# Designing a minibinder against a bacterial pyrophosphokinase

The site on bacterial 2-amino-4-hydroxy-6-hydroxymethyldihydropteridine pyrophosphokinase poses a problem of mixed chemistry. Two helices and nearby loops set nonpolar side chains among charged and polar ones, so covering the surface also displaces water from groups that need partners.

Target sequence: MNTVIIGVGSNIDAERNVSVAKRMLGEKLRVLGESKFVRTKPIGSREQQDFLNGSLLIETRLGCKQLKTLLKGVEVSLGRGVGEDRYGPRKMDLDILVWNGEIVDPDVYERGFLRRSVIELCPELEKTLKEGRGAV

The starting design is a helical minibinder of 83 residues: SDEEEEEEFISEMLDYFREPMEEAVEEGEMSKERAVQFLKIFMQLGGPEHVEEAIKILRKKFDEEEMEEIEERAREEIEEEEQ

Structure prediction before any mutation:
């Protein structure tokens, strides 16, 4: 049994796509907790929509590779687009951030919204994130 | 048994992705790139029967030459990702 924190982000129809992704993931994975979802602004452009970002704490028997494939499946399933880019990057970003208590995505150290969501779901990692350790 | 539970879970996951794939084909929203990504999912999680089912759905959109390209690309991308 594996305990995982998954980062969830979208900046195209973000509220709907995040809602759909959470439903799909909740039907296949045991969701133990959910962080607050926050809007973050893209740097330097009014044409870009704000990102909606949050994280899920889940439990699964899947190995890391299988879970990545499941997450990819959810991203591809949401790839139906409006407009010209039917495969639009950023309709849904699903990333594994923490695997069994180990930080596996270095962006968690570098991006405040990711760090805060990880600490919200796993307070034990606050020391690690302040010390800059935990990369494997 | 754990093996039977894992197989059932994988089958449920593949069924869950089958409907969006069928819908995309029927609505004309299935590009070669998206087809490659769907087929990779079935190849990585399922067995030969799941892959054949996905191919049958995709053949509603793609001819024999296009399907050969899609299958080859899917296998190549999986091999590259496993290195």
């Amino acid at each position: 049994m594996n305990t995982v924190i998954i980062g969830v982000g979208s900046n195209i129809d973000a509220e709907r796509n995040v809602s759909v992704a959470k439903r799909m993931l909740g039907e296949k994975l045991r969701v133990l907790g959910e962080s607050k979802f926050v809007r973050t602004k893209p740097i330097g452009s009014r044409e870009q929509q704000d990102f909606l970002n949050g994280s899920l704490l889940i439990e699964t028997r899947l190995g890391c590779k299988q879970l990545k494939t499941l997450l990819k499946g959810v991203e591809v399933s949401l790839g139906r687009g409006v407009g010209e880019d039917r495969y639009g990057p950023r309709k849904m970003d699903l990333d594994i951030l923490v695997w069994n208590g180990e930080i596996v995505d270095p962006d968690v150290y570098e991006r405040g919204f990711l760090r805060r969501s990880v600490i919200e779901l796993c307070p034990e990692l606050e020391k690690t994130l302040k010390e800059g350790r935990g990369a494997v | 048994s754990d093996e039977e539970e894992e197989e059932e879970f994988i089958s449920e996951m593949l069924d869950y992705f089958r409907e969006p794939m069928e819908e995309a084909v029927e609505e004309g929203e299935m590009s070669k790139e998206r087809a490659v990504q769907f087929l990779k999912i079935f190849m990585q999680l399922g067995g030969p029967e799941h892959v054949e089912e996905a191919i049958k759905i995709l053949r509603k959109k793609f001819d024999e030459e296009e399907m050969e390209e899609i299958e080859e690309r899917a296998r190549e991308e999986i091999e590259e990702e496993e290195q």

Every structure and every verdict on binding here comes from prediction, not measurement. Each variant is built on the best design so far, called the reference, and compared with it. Residues belong to the binder unless marked as the target's.

## 1. M30L+F38H

Loop residue M30 has no stable contact, while F38 in helix 2 rests on target V76. The variant probably binds about equally, by prediction, and is not kept. H38 still covers target V76 and L30 stays unengaged, suggesting that a more polar ring can serve at position 38.

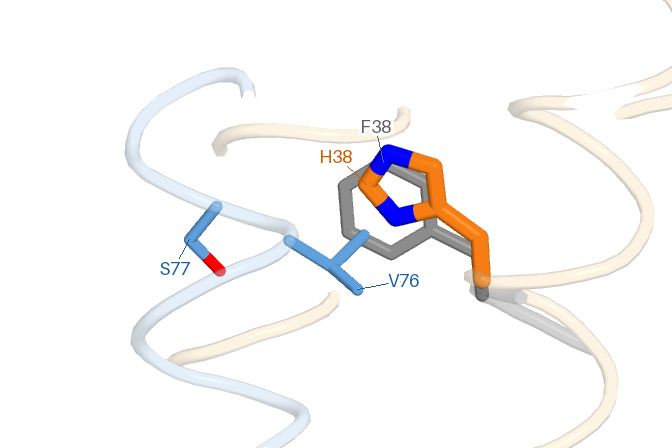
F38H beside target V76 and S77, with the old side chain gray, the new one orange and target residues blue. Dashes in these pictures mark polar contacts in a single prediction; the text follows the consensus of the predictions, so the two can differ.

## 2. E6Q+E12Q+P20F+F38L

E6 hydrogen-bonds to target Q66, E12 grazes target K28, and P20 and F38 meet target S77 and V76, respectively. Computed against the reference, the outcome is flat for binding. F20 reaches target V20, M24, S77 and L78, but Q6 trades its hydrogen bond for contact with target L62, and Y16 releases target E27 and K28. Gains and losses may cancel, and the reference stays.

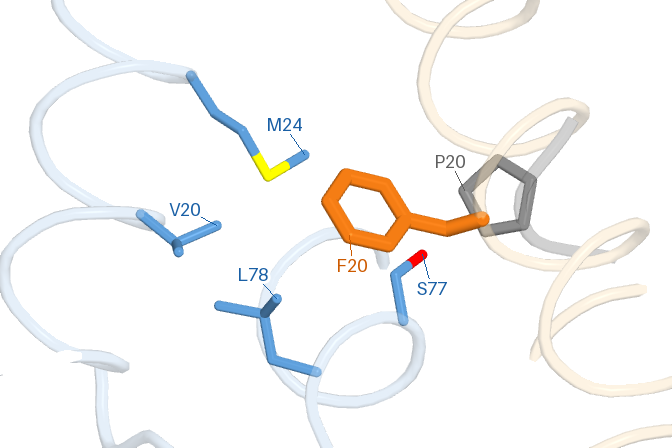
P20F with target V20, M24, S77 and L78.

## 3. E33D+L45A

In helix 2, E33 has no regular partner and L45 lies against target Q66 and T69. The predicted effect on binding is neutral. D33 hydrogen-bonds to the backbone of target G83, and Q37 to target K72, while A45 hardly reaches target T69. New polar contacts may offset the lost packing. Neither mutation is kept.

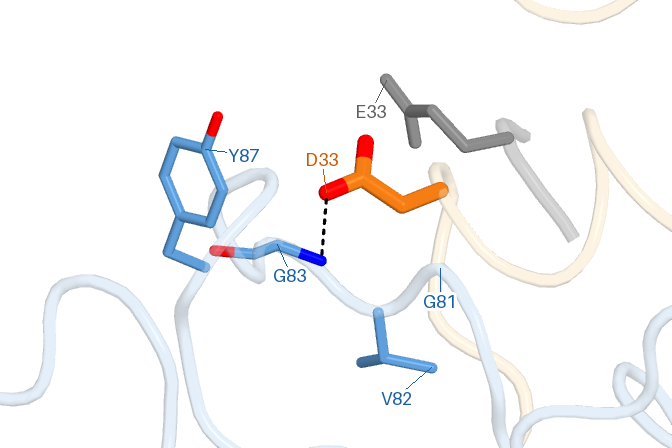
E33D with target G81, V82, G83 and Y87.

## 4. F9L

F9 in helix 1 sits against target K28 and L62. A quick computed pass on F9L looks binding-neutral. L9 holds only target L62, so a smaller nonpolar side chain seems sufficient here. The reference retains F9.

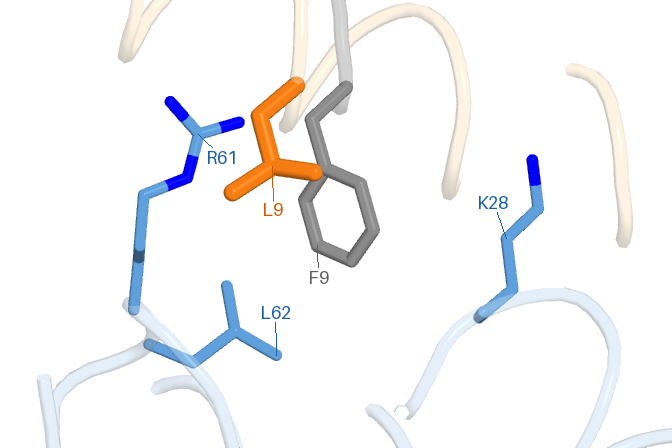
F9L with target K28, R61 and L62.

## 5. F17H+E27R+S31R+Q37N

F17 covers target L70, G73 and V74, and Q37 touches target V76; binder E27 and S31 have no lasting contacts. The variant is predicted to bind far worse and is dropped. It cannot be placed reliably on the target. A polar histidine may suit the nonpolar patch under F17 poorly, though the four mutations cannot be separated.

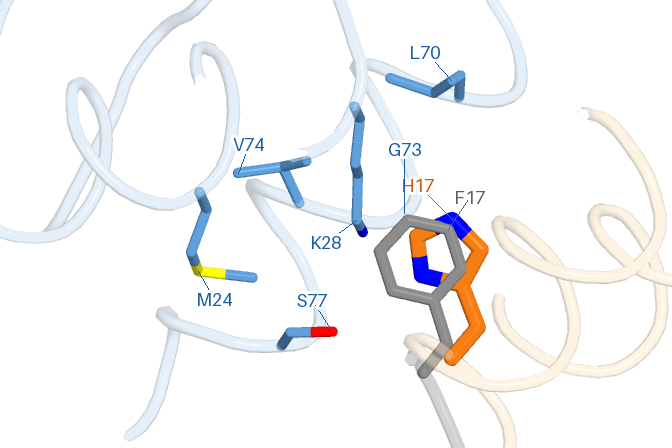
F17H with target residues including L70, G73 and V74.

## 6. E12Q

E12 in helix 1 only brushes target K28. Against the reference, E12Q computes as flat for binding and is not kept. Q12 makes the same marginal contact, suggesting that the negative charge contributes little in this design.

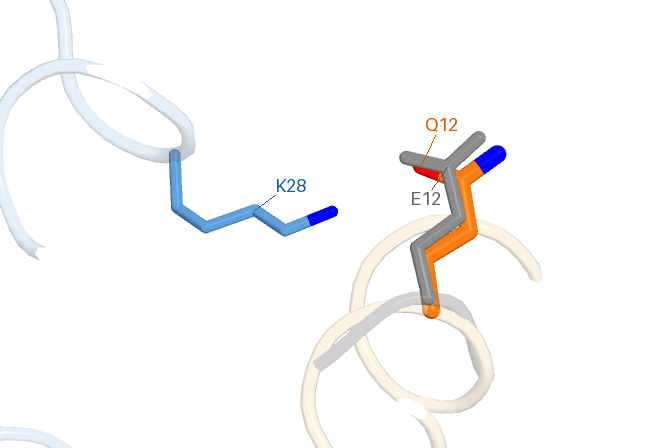
E12Q beside target K28.

## 7. E6T+Y16H+F17Q+I41S

E6 bonds to target Q66, and Y16 lies along target M24, E27 and K28. Between them, F17 and I41 cover target T69, L70, G73, V74 and V76. The predicted effect on binding is strongly negative, and the reference stands. No dependable bound arrangement emerges. Making three bulky contact residues smaller and more polar plausibly removes too much buried nonpolar surface.

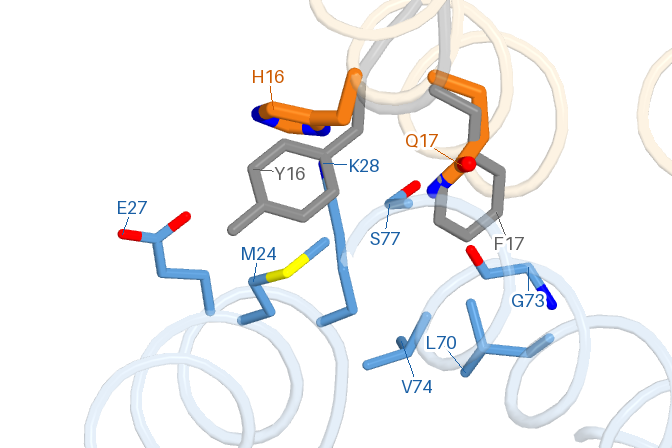
F17Q and Y16H, overlaid on the earlier design's pose, with target residues including M24, E27, L70 and V74.

## 8. S31Y+E33W+F38L+Q44N

S31 and E33 lack stable partners, while F38 meets target V76 and Q44 meets target T69. On a quick computed pass, the combination seems to hurt binding. Its placement is uncertain, so contacts cannot explain the loss. F38L also appears in neutral variant 2, making it a less likely sole cause. Nothing carries forward.

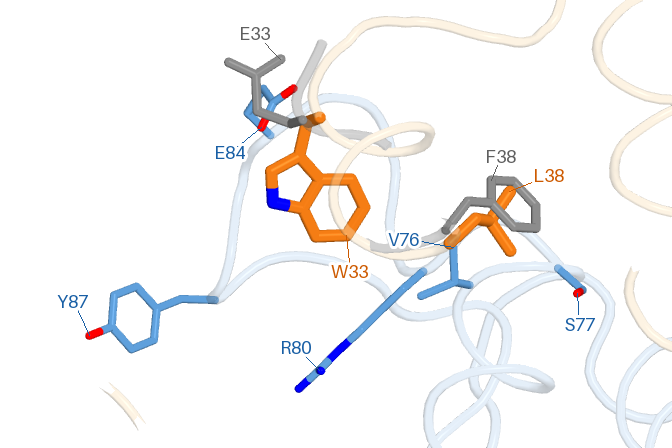
E33W and F38L with target V76, S77, R80, E84 and Y87.

## 9. F9M+Y16K+F17H+K32R

F9, Y16 and F17 form an aromatic face on helix 1, touching target M24, K28, L62, L70 and V74, among others; K32 is unengaged. The variant is expected to bind worse and is discarded. Its position on the target is unresolved. Putting charge and polarity on that face is a likely cause, although no mutation is isolated.

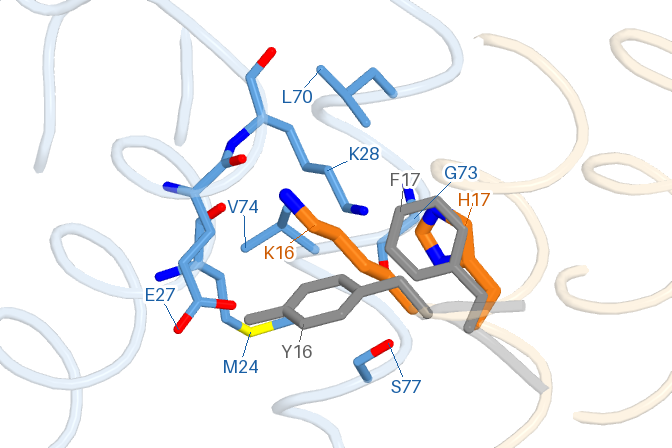
F17H and Y16K, overlaid on the earlier design's pose, with target residues including M24, K28, L70 and V74.

## 10. E6I

E6, near the start of helix 1, hydrogen-bonds to target Q66. Computed against the reference, E6I is strongly positive for binding and becomes the new reference. I6 gives up that bond and leans on target R61, while Y16 loses its packing against target E27.

Arginine has a hydrocarbon stem that can support a nonpolar neighbor, whereas an exposed hydrogen bond competes with water. E6Q brings no gain within variant 2, so isoleucine's shape and nonpolar character probably matter more than removal of the charge.

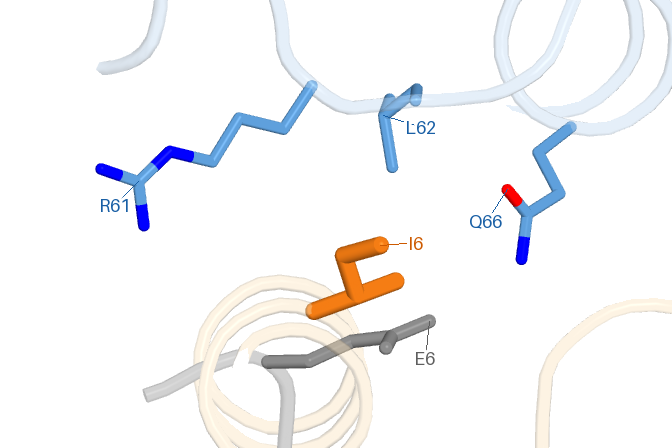
E6I with target R61, L62 and Q66.

## 11. E5W+E29V+I41L+L45Y

In this reference, E5 and E29 form salt bridges with target R61 and R80, respectively. I41 spans target T69, K72, G73 and V76, and L45 meets target Q66 and T69. The modelled effect on binding is strongly negative, and the variant is dropped. Both bridges disappear, L41 keeps only target K72 and G73, and Y45 only target T69. W5 settles on target R61 and L62 as I6 loses its contact. Lost charge pairing and poorer packing may both contribute.

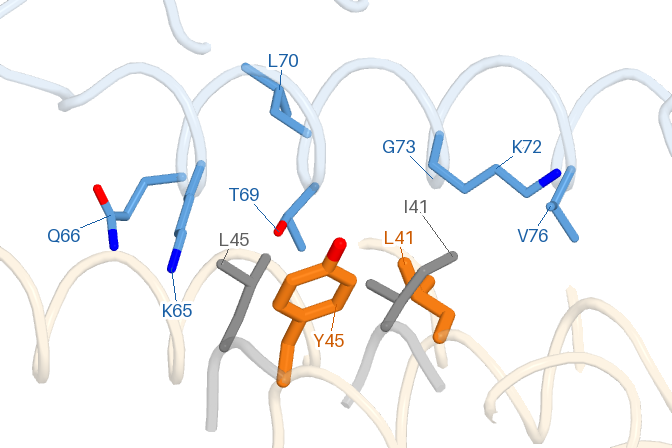
I41L and L45Y with target residues including Q66, T69, K72, G73 and V76.

## 12. I6N+R34Q+F38K+I41V

I6 touches target R61, and R34 hydrogen-bonds to the backbone of target V76, S77 and G79. F38 and I41 share target V76, with I41 also covering target T69, K72 and G73. A quick pass predicts a large loss of binding, so the reference stays.

Q34 disengages and V41 retains only target G73, although K38 still meets target V76 and N6 bonds to the backbone of target R61. Arginine suits the exposed carbonyls at a helix end, so its removal is one plausible cause among several.

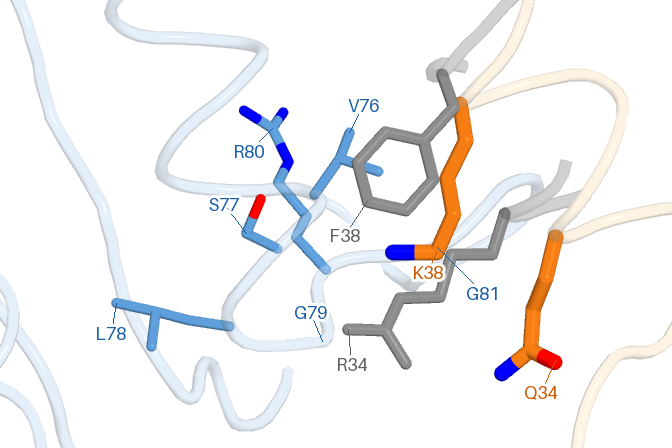
R34Q and F38K with the target segment from V76 to G81.

## 13. Y16I

Y16 rests on target M24 and K28 and hydrogen-bonds to target E27. The Y16I variant is predicted to bind worse and is not kept. Of those partners, I16 holds only target K28, and F9 also loses target L29 and L70. Nonpolar character alone seems insufficient here, since isoleucine lacks tyrosine's reach and hydroxyl.

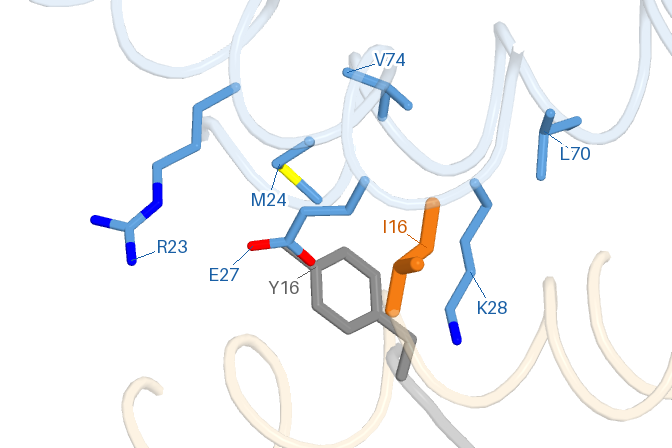
Y16I with target residues including M24, E27 and K28.

## 14. E5W+E82W

E5 pairs with target R61, and E82 in helix 4 with target K65. Computed against the reference, the outcome is negative for binding. W5 lies against target R61 without a salt bridge, and W82 finds no stable partner. Aromatic bulk apparently fails to replace charge pairing at one or both positions. Both glutamates stay.

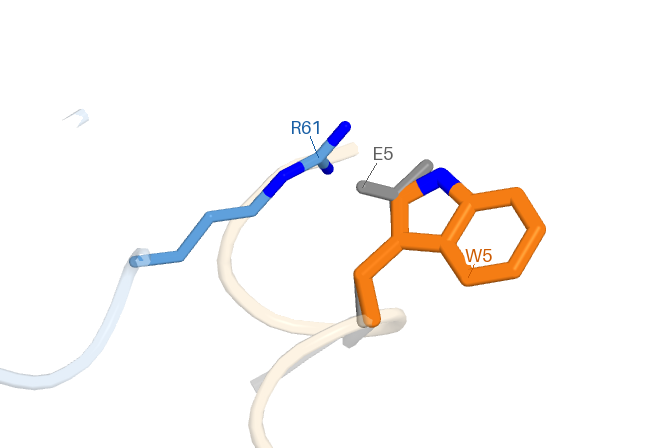
E5W beside target R61.

## 15. F9K+I10V+E29V+I41M

F9 contacts target K28, L29, L62 and L70, and I10 touches target L62. E29 pairs with target R80, while I41 spans target T69, K72, G73 and V76. The predicted effect on binding is strongly negative, and the variant is dropped. The modelled complex is too uncertain to interpret. Burying K9 among leucines could be costly, but the other mutations may contribute.

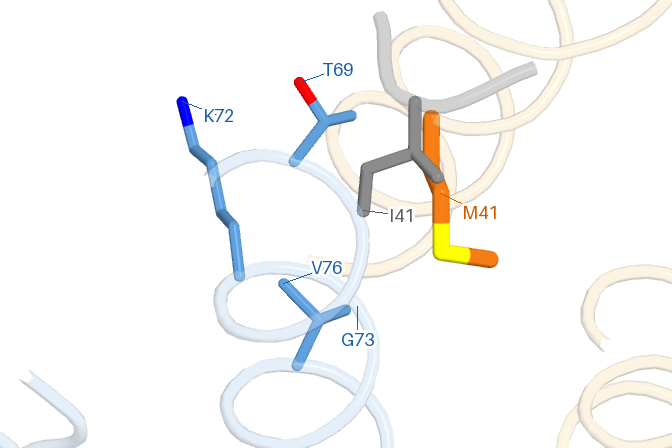
I41M with target T69, K72, G73 and V76.

## 16. P20S+E33H

P20 in helix 1 touches target S77, while E33 has no persistent contact. On a quick computed pass, the pair seems to help binding, and both mutations enter the reference. S20 keeps the contact and adds a hydrogen bond to the backbone of target S77; H33 skims target G83 and R86. D2 gains a salt bridge with target R61, while Y16 releases target E27 and K28. The new bonds or removal of a helical proline may help, but neither mutation is tested alone.

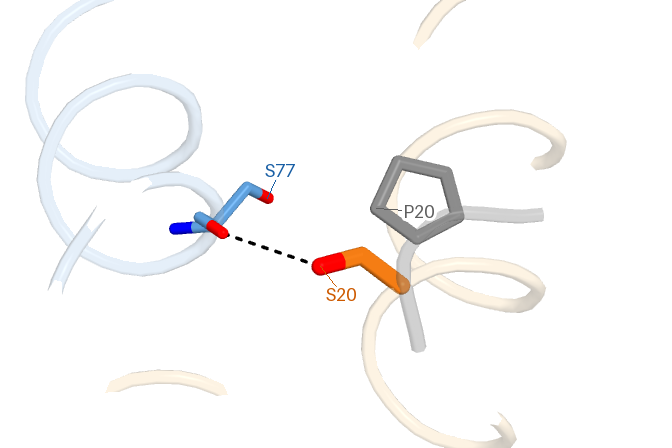
P20S beside target S77.

## 17. Q37E

Q37 in helix 2 lies against target K72 and V76. The Q37E variant is expected to bind about equally and is not kept. E37 retains only target V76 and forms no salt bridge, which may be why the added charge brings no benefit.

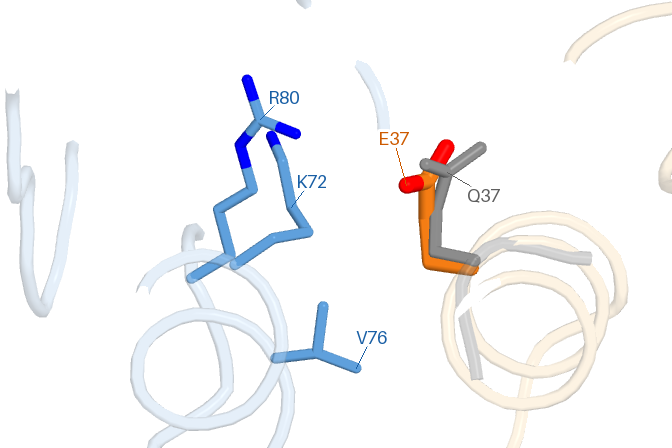
Q37E with target K72, V76 and R80.

## 18. S20Y+H33E

S20 bonds to the backbone of target S77, and H33 lightly contacts target G83 and R86. The computed outcome is flat for binding, leaving the reference unchanged. Y20 exchanges that bond for packing across target M24 and S77, E33 is unengaged, and Y16 regains its bond to target E27. These changes may roughly balance.

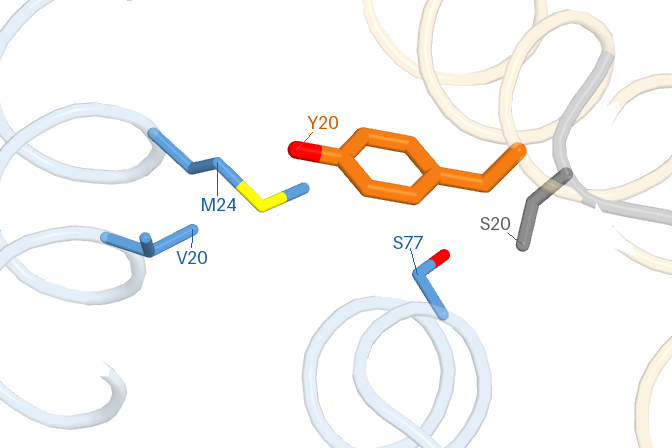
S20Y with target V20, M24 and S77.

## 19. F9M+M13F+S20Y+Q37E

F9 contacts target K28, L29, L62 and L70, and M13, one helical turn along, shares target K28 and L70. S20 bonds to target S77, and Q37 meets target K72 and V76. The predicted effect on binding is positive, and all four mutations are kept.

F13 spreads across target M24, L25, K28, L29 and L70, while M9 gives up target L70. Y20 reaches target M24, S77 and L78, E37 keeps target V76, and Y16 recovers target E27 and K28. Since Q37E is neutral alone and S20Y is neutral alongside H33E, fuller packing by F13 is a plausible explanation, perhaps with flexible M9 making room. No variant isolates it.

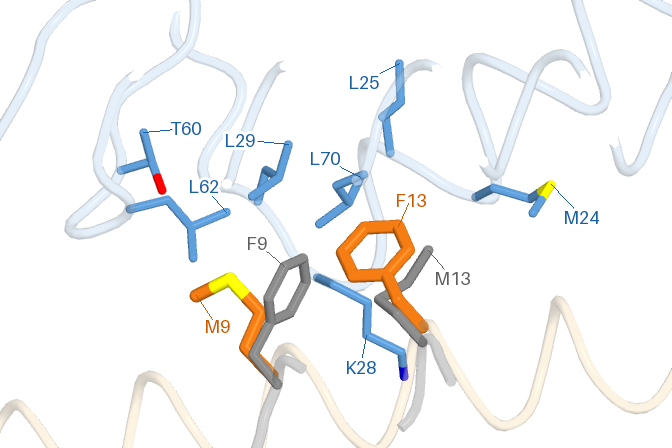
M13F and F9M with target residues including M24, L25, L29, L62 and L70.

## The resulting design

Variant 19 is the best overall and is predicted to bind far better than the start, from which it differs by E6I+F9M+M13F+P20Y+E33H+Q37E.

Final sequence: SDEEEIEEMISEFLDYFREYMEEAVEEGEMSKHRAVEFLKIFMQLGGPEHVEEAIKILRKKFDEEEMEEIEERAREEIEEEEQ

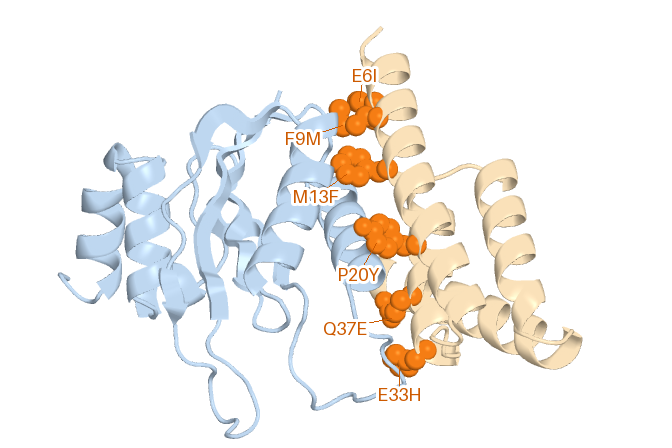
The final complex, with the target pale blue, the binder pale orange and side chains that differ from the start as orange spheres.

## What this target wants from a binder

The predictions favor a largely nonpolar face on helix 1. The clearest evidence supports isoleucine at position 6, against target R61, and tyrosine at 16, reaching target M24, E27 and K28. Phenylalanines at 13 and 17 cover the nonpolar surface between the target helices, though their support comes from combined mutations. Position 9 accepts phenylalanine, leucine or, in the final combination, methionine. Position 20 accommodates either a hydrogen-bonding serine or an aromatic ring.

On helix 2, the favored designs keep arginine at 34 for the backbone of target V76 and S77, and isoleucine at 41 across target T69, K72, G73 and V76. Positions 37, 38 and 45 appear more tolerant. At the edge, the predictions favor retaining acidic residues near target R61 and K65.

The changes to avoid, judging mostly from combined mutations, are polar replacements for F17, lysine at 9, loss of the tyrosine at 16, substitution of R34 or I41, and nonpolar residues in place of the salt-bridging glutamates.